# Reshaping a minibinder for the thiamine biosynthesis protein ThiS

Our target was ThiS from Alteromonas, or possibly one domain of it: MALVVSGKPLNYRLLRGARYVERTMQITVNDKVTEVVEGLSLKQLIEDLSVDENGLALAVNQQVINRTLWPQHALHADDQVTLFTVVAGG

We began with this 66-residue minibinder: EVFTIFDPNGKPFAEARKDPNDPNYILVFRKGKLLARLFIVLVDPELDEYDVYDDGVYIGPLRKEQ

Structure prediction before any mutation:
Amino acid sequence: MALVVSGKPLNYRLLRGARYVERTMQITVNDKVTEVVEGLSLKQLIEDLSVDENGLALAVNQQVINRTLWPQHALHADDQVTLFTVVAGG
Amino acid sequence: EVFTIFDPNGKPFAEARKDPNDPNYILVFRKGKLLARLFIVLVDPELDEYDVYDDGVYIGPLRKEQ
Repeated sequence: MALVVSGKPLNYRLLRGARYVERTMQITVNDKVTEVVEGLSLKQLIEDLSVDENGLALAVNQQVINRTLWPQHALHADDQVTLFTVVAGG
Repeated sequence: EVFTIFDPNGKPFAEARKDPNDPNYILVFRKGKLLARLFIVLVDPELDEYDVYDDGVYIGPLRKEQ
């Protein structure tokens, strides 16, 4: 059961003797609503989705984000993330 | 002229076509919505093959599906 703080649902992880609050947010990945930890980077998102970075293009809110920026680009709630692969010829 | 764009699992996902206002760019659309505008360089005119760049970084080739 998730605790709600400040009107947002939270994933509450109960460990013996400790409480951890992991705030989450919703984003869209290729039109699929996806729940992620607040402040997740694009690089981490790609890793969590197990997507091959080879040939991958990534856009956030209709703006392509260069792969060299992926480790430092933090996502925000309601971001529309689009992943697609440039097709190799031949 | 339309190029098929695939998701990371190899499924058709979107369509791309040249920017009518600047032929050095390709526009990627899905369900009528512009997803991306990417710089292209023609490599093979017979295959309609292009090299695709994002802010000067090469990301891969694009070719019309036969």

The site took in a target strand running from Thr82 to Gly89, a second strand carrying Ala57 and Ala59, and a helix at Arg67. Around these lay loops bearing Asn30 and Asp31, Val51 to Leu56, and Gln62, Val64 and Asn66.

Every structure and binding effect here was computed, and none was measured. Each design was built from the best one so far, the working design, and compared with it. At the outset that was the starting binder, which could not be placed on the target with confidence.

## 1. D7N and K33R

With D7N in a binder loop and K33R in its fourth strand, predicted affinity fell. One substitution removed a negative charge and the other kept a positive one. Neither version had a reliable placement, so contacts could not explain the drop.

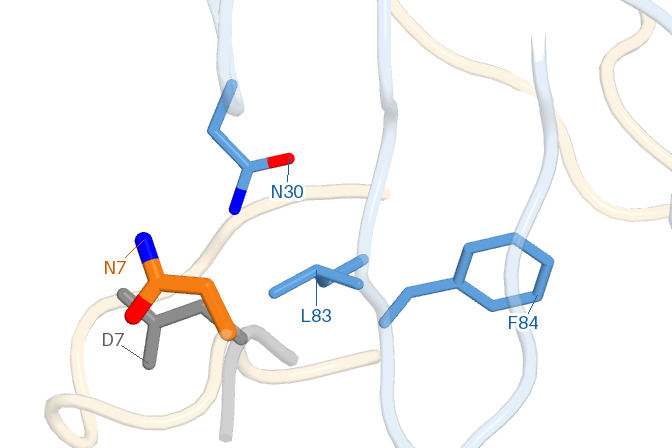
D7N near target Asn30, Leu83 and Phe84, with the old side chain gray, the new one orange and target residues blue, as in all close-ups. Dashes in these pictures mark polar contacts in a single prediction; a bond that most other predictions lack is treated as absent in the text.

## 2. L35I and L62F

Next came L35I in the fourth strand and L62F in a loop, and the design scored below the start. Both positions stayed hydrophobic while changing shape. The binder's position remained uncertain, leaving no interface to interpret.

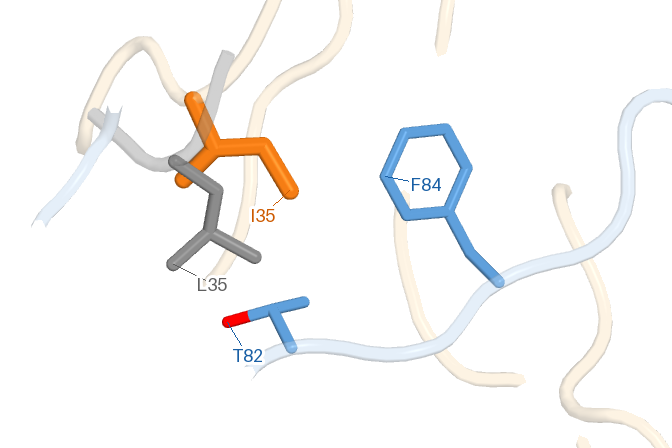
L35I beside target Thr82 and Phe84.

## 3. R30Y and D54N

R30Y in the third strand and D54N in the fifth raised predicted affinity sharply. The binder now had a credible placement. Its Tyr30 lay against target Asp31 and hydrogen-bonded to it, while its Asn54 rested on target Val64 and Asn66 and hydrogen-bonded to the latter.

Unlike aspartate, asparagine can donate as well as accept hydrogen bonds, and it carries no charge, which may have suited this neutral patch. The substitutions came together, so neither could claim the gain. This became the working design.

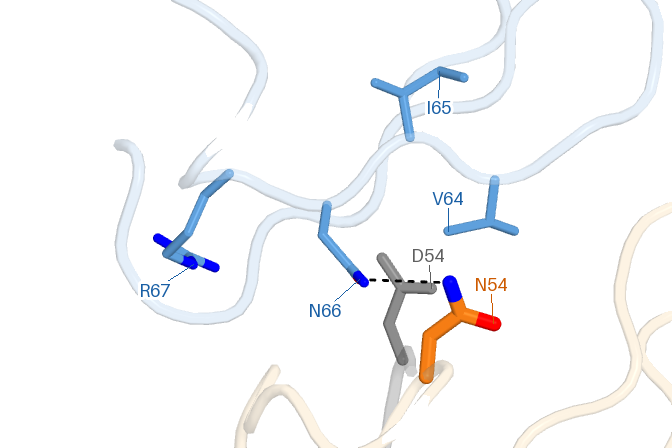
D54N among target Val64, Ile65, Asn66 and Arg67.

## 4. F6L, N54L and P61M

Combining F6L, N54L and P61M, in the first, fifth and sixth strands, was expected to hurt badly. The binder lost its defined position. Its Phe6 had paired backbones with target Thr85 and touched Gly89, while its Pro61 had only grazed target residues 86 to 88. Leucine at binder position 54 could not reproduce the amide's hydrogen bonding to target Asn66, one plausible cause among three.

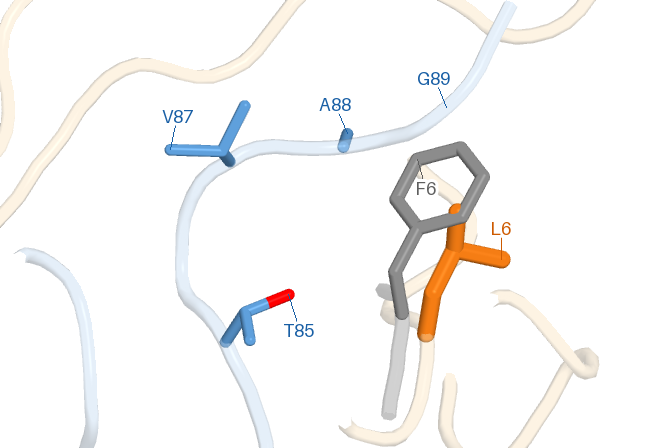
F6L with target Thr85, Val87, Ala88 and Gly89.

## 5. I5P and L35D

After I5P in the first strand and L35D in the fourth, the modelled interface deteriorated severely, leaving no dependable placement. Binder Ile5 and Leu35 had both leaned on target Phe84, with Leu35 also reaching Thr82. Proline lacks the backbone NH used in strand pairing, and aspartate is costly to bury against an aromatic ring. Either could have done the damage.

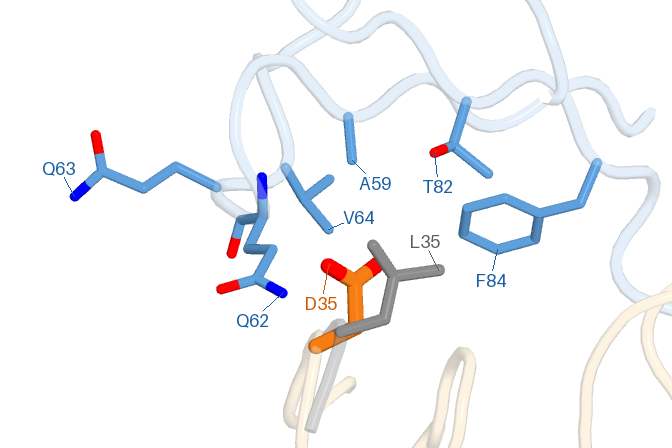
L35D with target Ala59, Gln62, Thr82 and Phe84.

## 6. F6L and D7F

F6L, paired this time with D7F in the adjoining loop, scored far below the working design. Again the binder could not be reliably docked. Its Asp7 had only brushed target Asn30 and residues 83 to 85. Two losses sharing F6L cast suspicion on that substitution, though a bulky ring at position 7 might also have disturbed the loop.

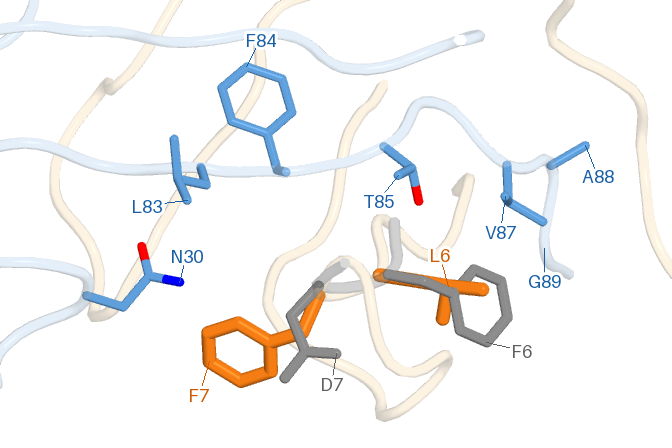
F6L and D7F near target Asn30 and the strand from Leu83 to Gly89.

## 7. P8L and F13H

Two loop substitutions, P8L and F13H, brought a steep fall in predicted affinity. Binder Pro8 had nestled against target Val51 and Leu83, and binder Phe13 against target Asn30, Thr82 and Phe84. No clear placement survived. Removing proline may have loosened the loop, and histidine may have been too polar beside the target's Phe84.

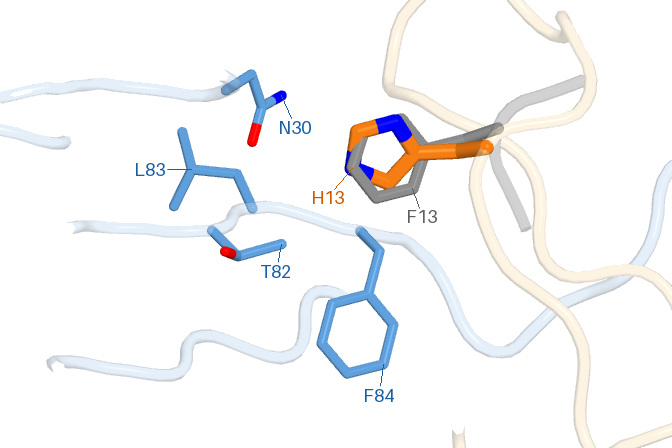
F13H with target Asn30, Thr82, Leu83 and Phe84.

## 8. V2Q and F13L

A design with V2Q in the first strand and F13L in the loop was superior by the score. Binder position 2 made no lasting contact either way. Leu13 kept hold of target Asn30 and Phe84 but let go of Thr82, which binder Tyr30 now touched. Binder Leu35 reached target Ala59 and binder Lys31 settled against target Asp31, while binder Phe6 left target Gly89.

Position 13 thus seemed to need no ring, and a smaller hydrophobe may have let its neighbours fit better. Both substitutions were carried forward.

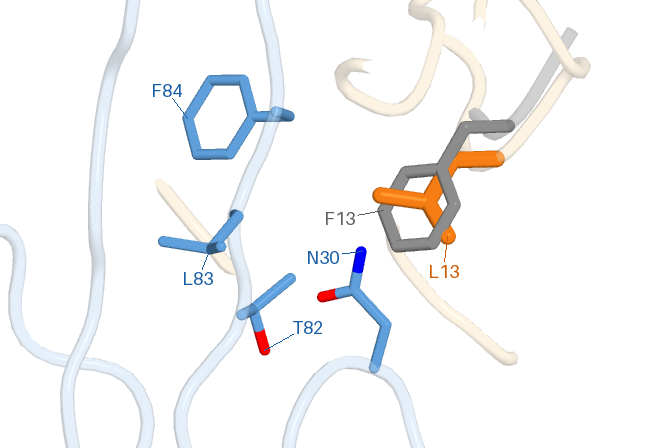
F13L with target Asn30, Thr82, Leu83 and Phe84.

## 9. T4Y, L35M and F39R

With T4Y in the first strand and L35M and F39R in the fourth, the design scored far lower. Binder positions 4 and 39 had no persistent contacts before or after, and Met35 touched target Ala59, Thr82 and Phe84 just as leucine had. Binder Val52 did lose target Val86, but the contacts offered little explanation for so large a drop.

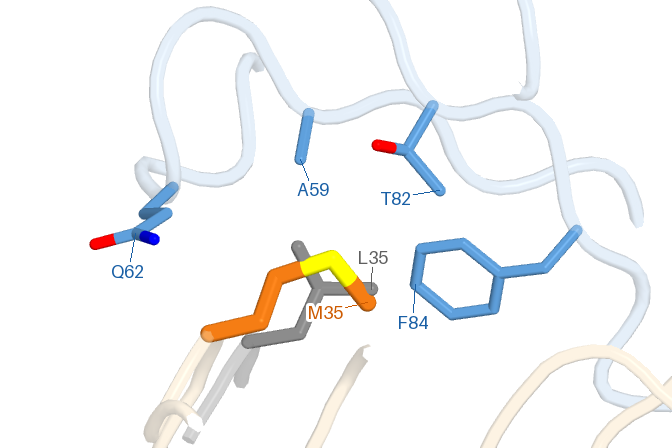
L35M with target Ala59, Gln62, Thr82 and Phe84.

## 10. T4Y, F39R and L62S

T4Y and F39R returned alongside the loop substitution L62S, and the modelled interface improved. Binder Tyr4 now formed a backbone hydrogen bond with target Val87, and binder Gln2 formed one with target Gly89. Binder Phe3 and Ile5 gained contact with target Ala88 and Val86, respectively. The first strand had zipped further along the target's strand, at the cost of some packing at target Asp31 and Thr82.

Binder Arg39 stayed clear of the target, and Ser62 only skimmed it. The contrast with design 9 could have come from keeping Leu35, adding Ser62, or both. All three substitutions entered the working design.

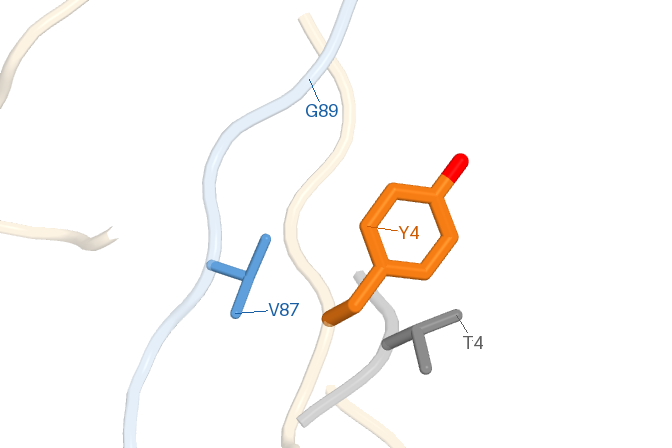
T4Y alongside target Val87 and Gly89.

## 11. F6P and Y30S

Predicted affinity dropped heavily with F6P in the first strand and Y30S in the third. Binder Phe6 had hydrogen-bonded through its backbone to target Thr85 and lain against Val87. Proline, with no backbone NH, kept only glancing contacts. The small Ser30 lost target Thr82, and binder Pro8 and Leu13 slipped off target Val51, Leu83 and Phe84. Broken strand pairing was a likely contributor.

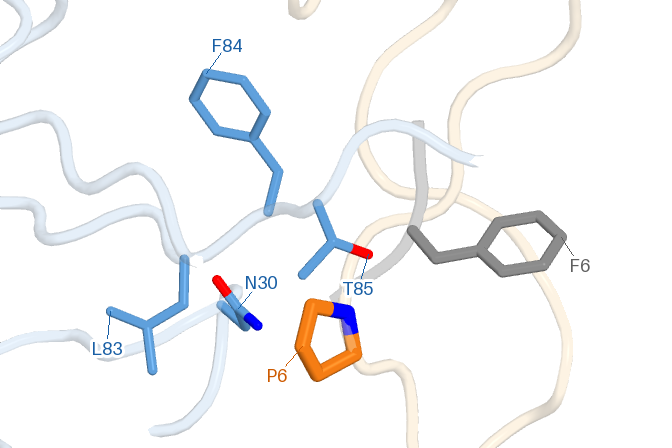
F6P near target Asn30, Leu83, Phe84 and Thr85, with the old binder laid onto the new pose.

## 12. F3L, L35I and Y50W

Three strand substitutions, F3L, L35I and Y50W, left predicted affinity about level. Binder Leu3 kept target Ala88 and added Val86. Ile35 traded target Ala59 for Thr82 while retaining Gln62 and Phe84, and Trp50 had a weaker touch on target Ala88 than tyrosine had. These hydrophobic exchanges were either tolerated or offset one another, and none was kept.

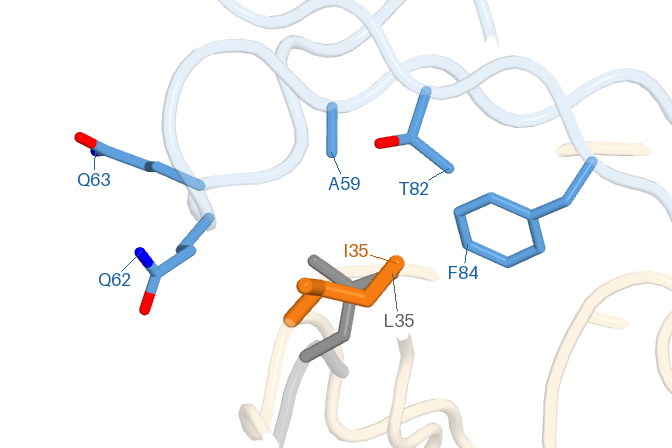
L35I with target Ala59, Gln62, Thr82 and Phe84.

## 13. F6Y and R63I

F6Y in the first strand, together with R63I in a loop, was expected to hurt. Binder Tyr6 preserved phenylalanine's contacts. Ile63 kept the backbone pairing with target Val86 and Ala88, and shifted its packing from Thr85 to Val87. However, arginine's side chain had also hydrogen-bonded to the backbone of target Asp52 and Asn54. Isoleucine could not bridge to that loop, which probably contributed to the decline.

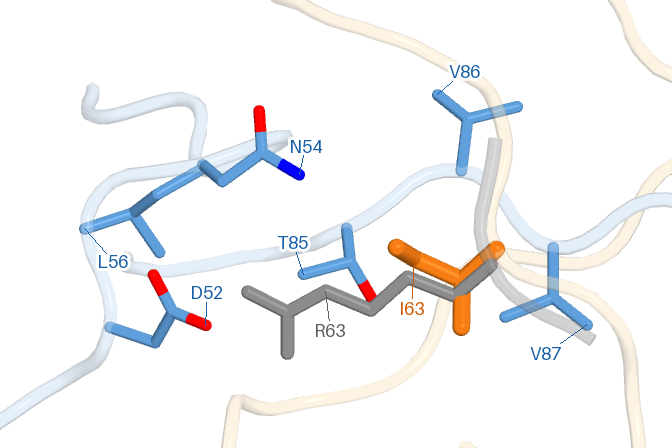
R63I between target Asp52, Asn54 and Leu56 and the Thr85 to Val87 stretch.

## 14. Q2V and Y30R

Restoring two original residues through Q2V and Y30R made no real difference to the score. Binder Val2 kept the bond to target Gly89, as one would expect of a backbone interaction. Binder Arg30 still touched target Thr82 and added a salt bridge to Asp31. This hinted that D54N had mattered more in design 3, although the background had since changed. The working design stayed as it was.

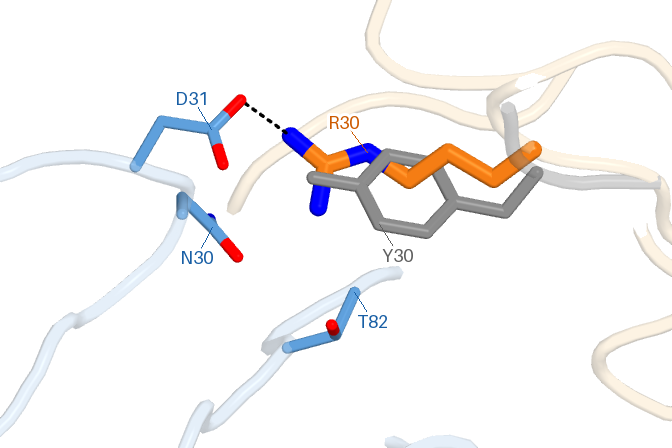
Y30R with target Asn30, Asp31 and Thr82.

## 15. F6K, Y30F and L35E

The combination of F6K, Y30F and L35E, all in strands, was inferior by the score. Binder Lys6 held on to target Thr85 and Val87, and Phe30 touched target Phe84 as well as Thr82. Glu35, however, lost target Ala59 and Phe84, keeping only Gln62. As in design 5, an acid seemed poorly suited to this largely nonpolar patch, though it was never tested alone.

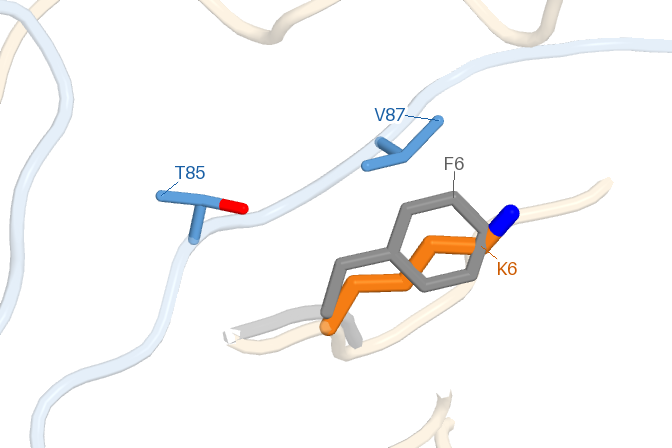
F6K beside target Thr85 and Val87.

## 16. F6M, I26T and P61G

When F6M, I26T and P61G were made in the first, third and sixth strands, the modelled interface deteriorated markedly. Binder Met6 kept the backbone pairing but lost the additional hydrogen bond to target Thr85. The smaller, more polar Thr26 no longer reached target Val86. Gly61 gave up proline's contact with target Asn54 and bonded to target Gly55, which binder Ile59 released along with Leu56. A more flexible sixth strand may have shifted.

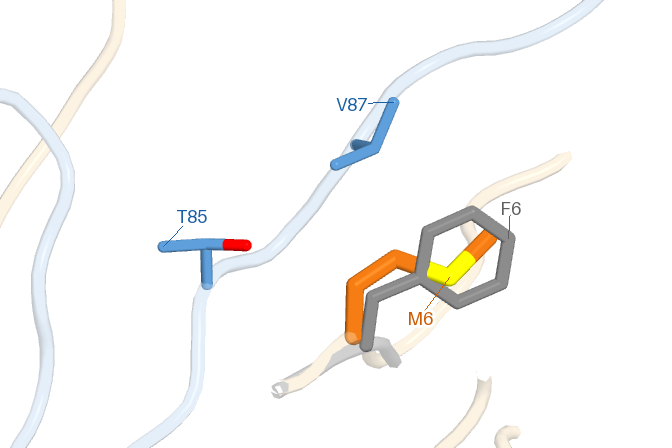
F6M beside target Thr85 and Val87.

## 17. F6Y, K33L and V52A

F6Y, with K33L in the fourth strand and V52A in the fifth, scored well below the working design, a large loss. Binder Leu33 gained a firmer contact with target Gln62, but Tyr6 lost the additional bond to target Thr85, and binder Ile59 lost its bond to target Gly55. Both Ala52 and Ile26 of the binder fell away from target Val86. Trimming valine to alanine may have opened a gap in that hydrophobic cluster.

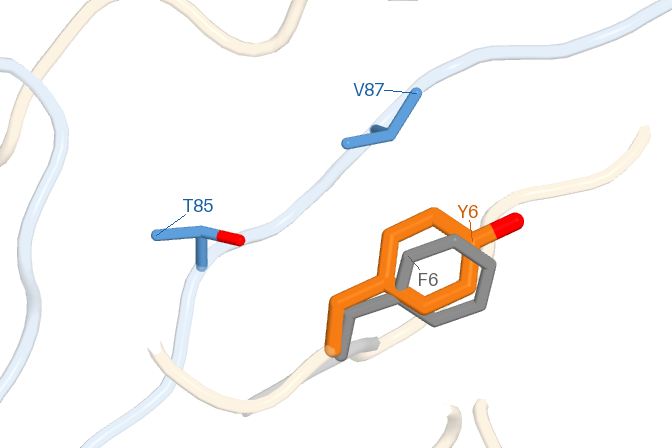
F6Y beside target Thr85 and Val87.

## 18. F3Y and P61K

F3Y in the first strand and P61K in the sixth lowered predicted affinity greatly. Binder Tyr3 still touched target Ala88, but Lys61 merely brushed target Asn54 and Gly55. Binder Arg63 lost its bonds to the backbone of target Asp52 and Asn54, and binder Val52 left target Val86. Proline's rigidity may have held this region in place, which would also fit designs 4 and 16.

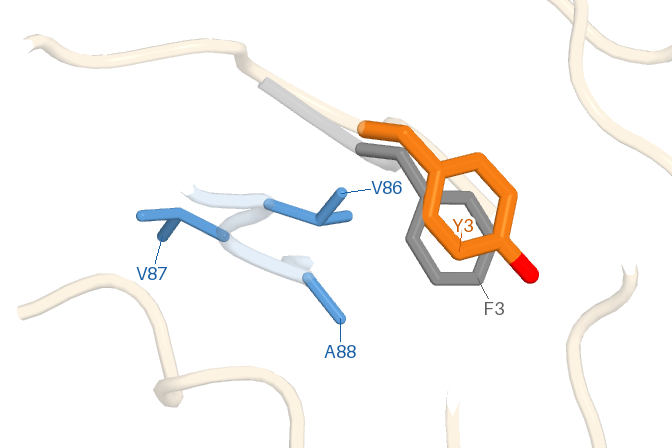
F3Y along target Val86, Val87 and Ala88.

## 19. Y30R, K31N and I59V

With Y30R, the neighbouring loop substitution K31N, and I59V in the sixth strand, the score was essentially unchanged. Binder Asn31 gave up lysine's salt bridge to target Asp31, but Arg30 supplied one and also hydrogen-bonded to target Thr82. Binder Val59 kept its backbone bonds to target Gly55 and Arg67, exchanging contact with Leu56 for Ala57. The positive charge appeared able to move by one position. These substitutions were not retained.

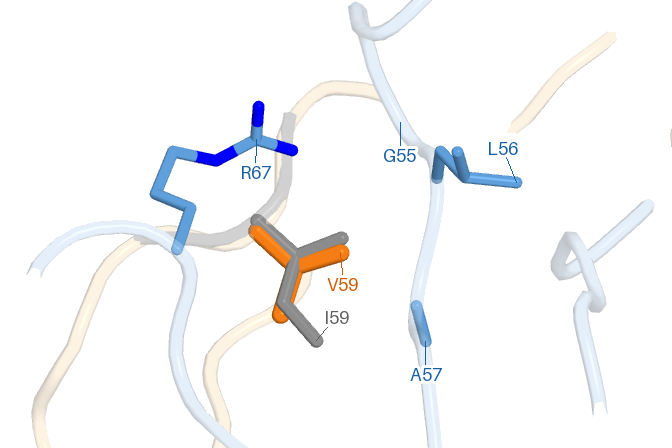
I59V with target Gly55, Leu56, Ala57 and Arg67.

## What this target wants

Design 10 was the best overall. It carried V2Q, T4Y, F13L, R30Y, F39R, D54N and L62S, scored far above the start, and had a confidently predicted interface.

Its sequence was: EQFYIFDPNGKPLAEARKDPNDPNYILVFYKGKLLARLRIVLVDPELDEYDVYNDGVYIGPSRKEQ

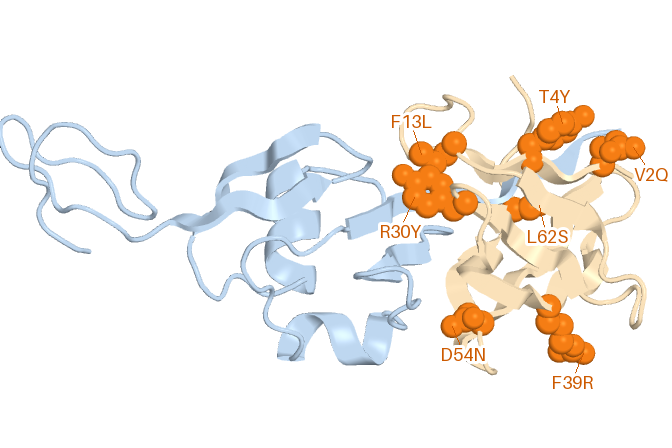
The final complex, with the target pale blue, the binder pale orange and the side chains that differ from the start as orange spheres.

The predictions favored a binder that grips the target's Thr82 to Gly89 strand through its backbone. Binder positions 2, 4 and 6 paired with target Gly89, Val87 and Thr85, and binder Arg63 with target Val86 and Ala88. Position 2 accepted glutamine or valine, whereas every design that replaced Phe6 scored lower, always with other substitutions present.

Around that pairing, the models favored hydrophobic side chains: binder Ile5, Leu13 and Leu35 on target Phe84, binder Ile5, Ile26 and Val52 on target Val86, and binder Phe3 and Tyr50 on target Ala88. They also favored keeping the binder's prolines at 8 and 61, and isoleucine or valine at 59, beside target Gly55.

At the polar edges, the preferred designs had asparagine at binder position 54 for target Asn66, arginine at 63 for the backbone of target Asp52 and Asn54, and a positive charge at 30 or 31 for target Asp31.

The predictions argued against proline within the binder's first strand, acids at position 35, and smaller side chains at 26 and 52. Because substitutions always came in groups, each of these preferences remained an inference.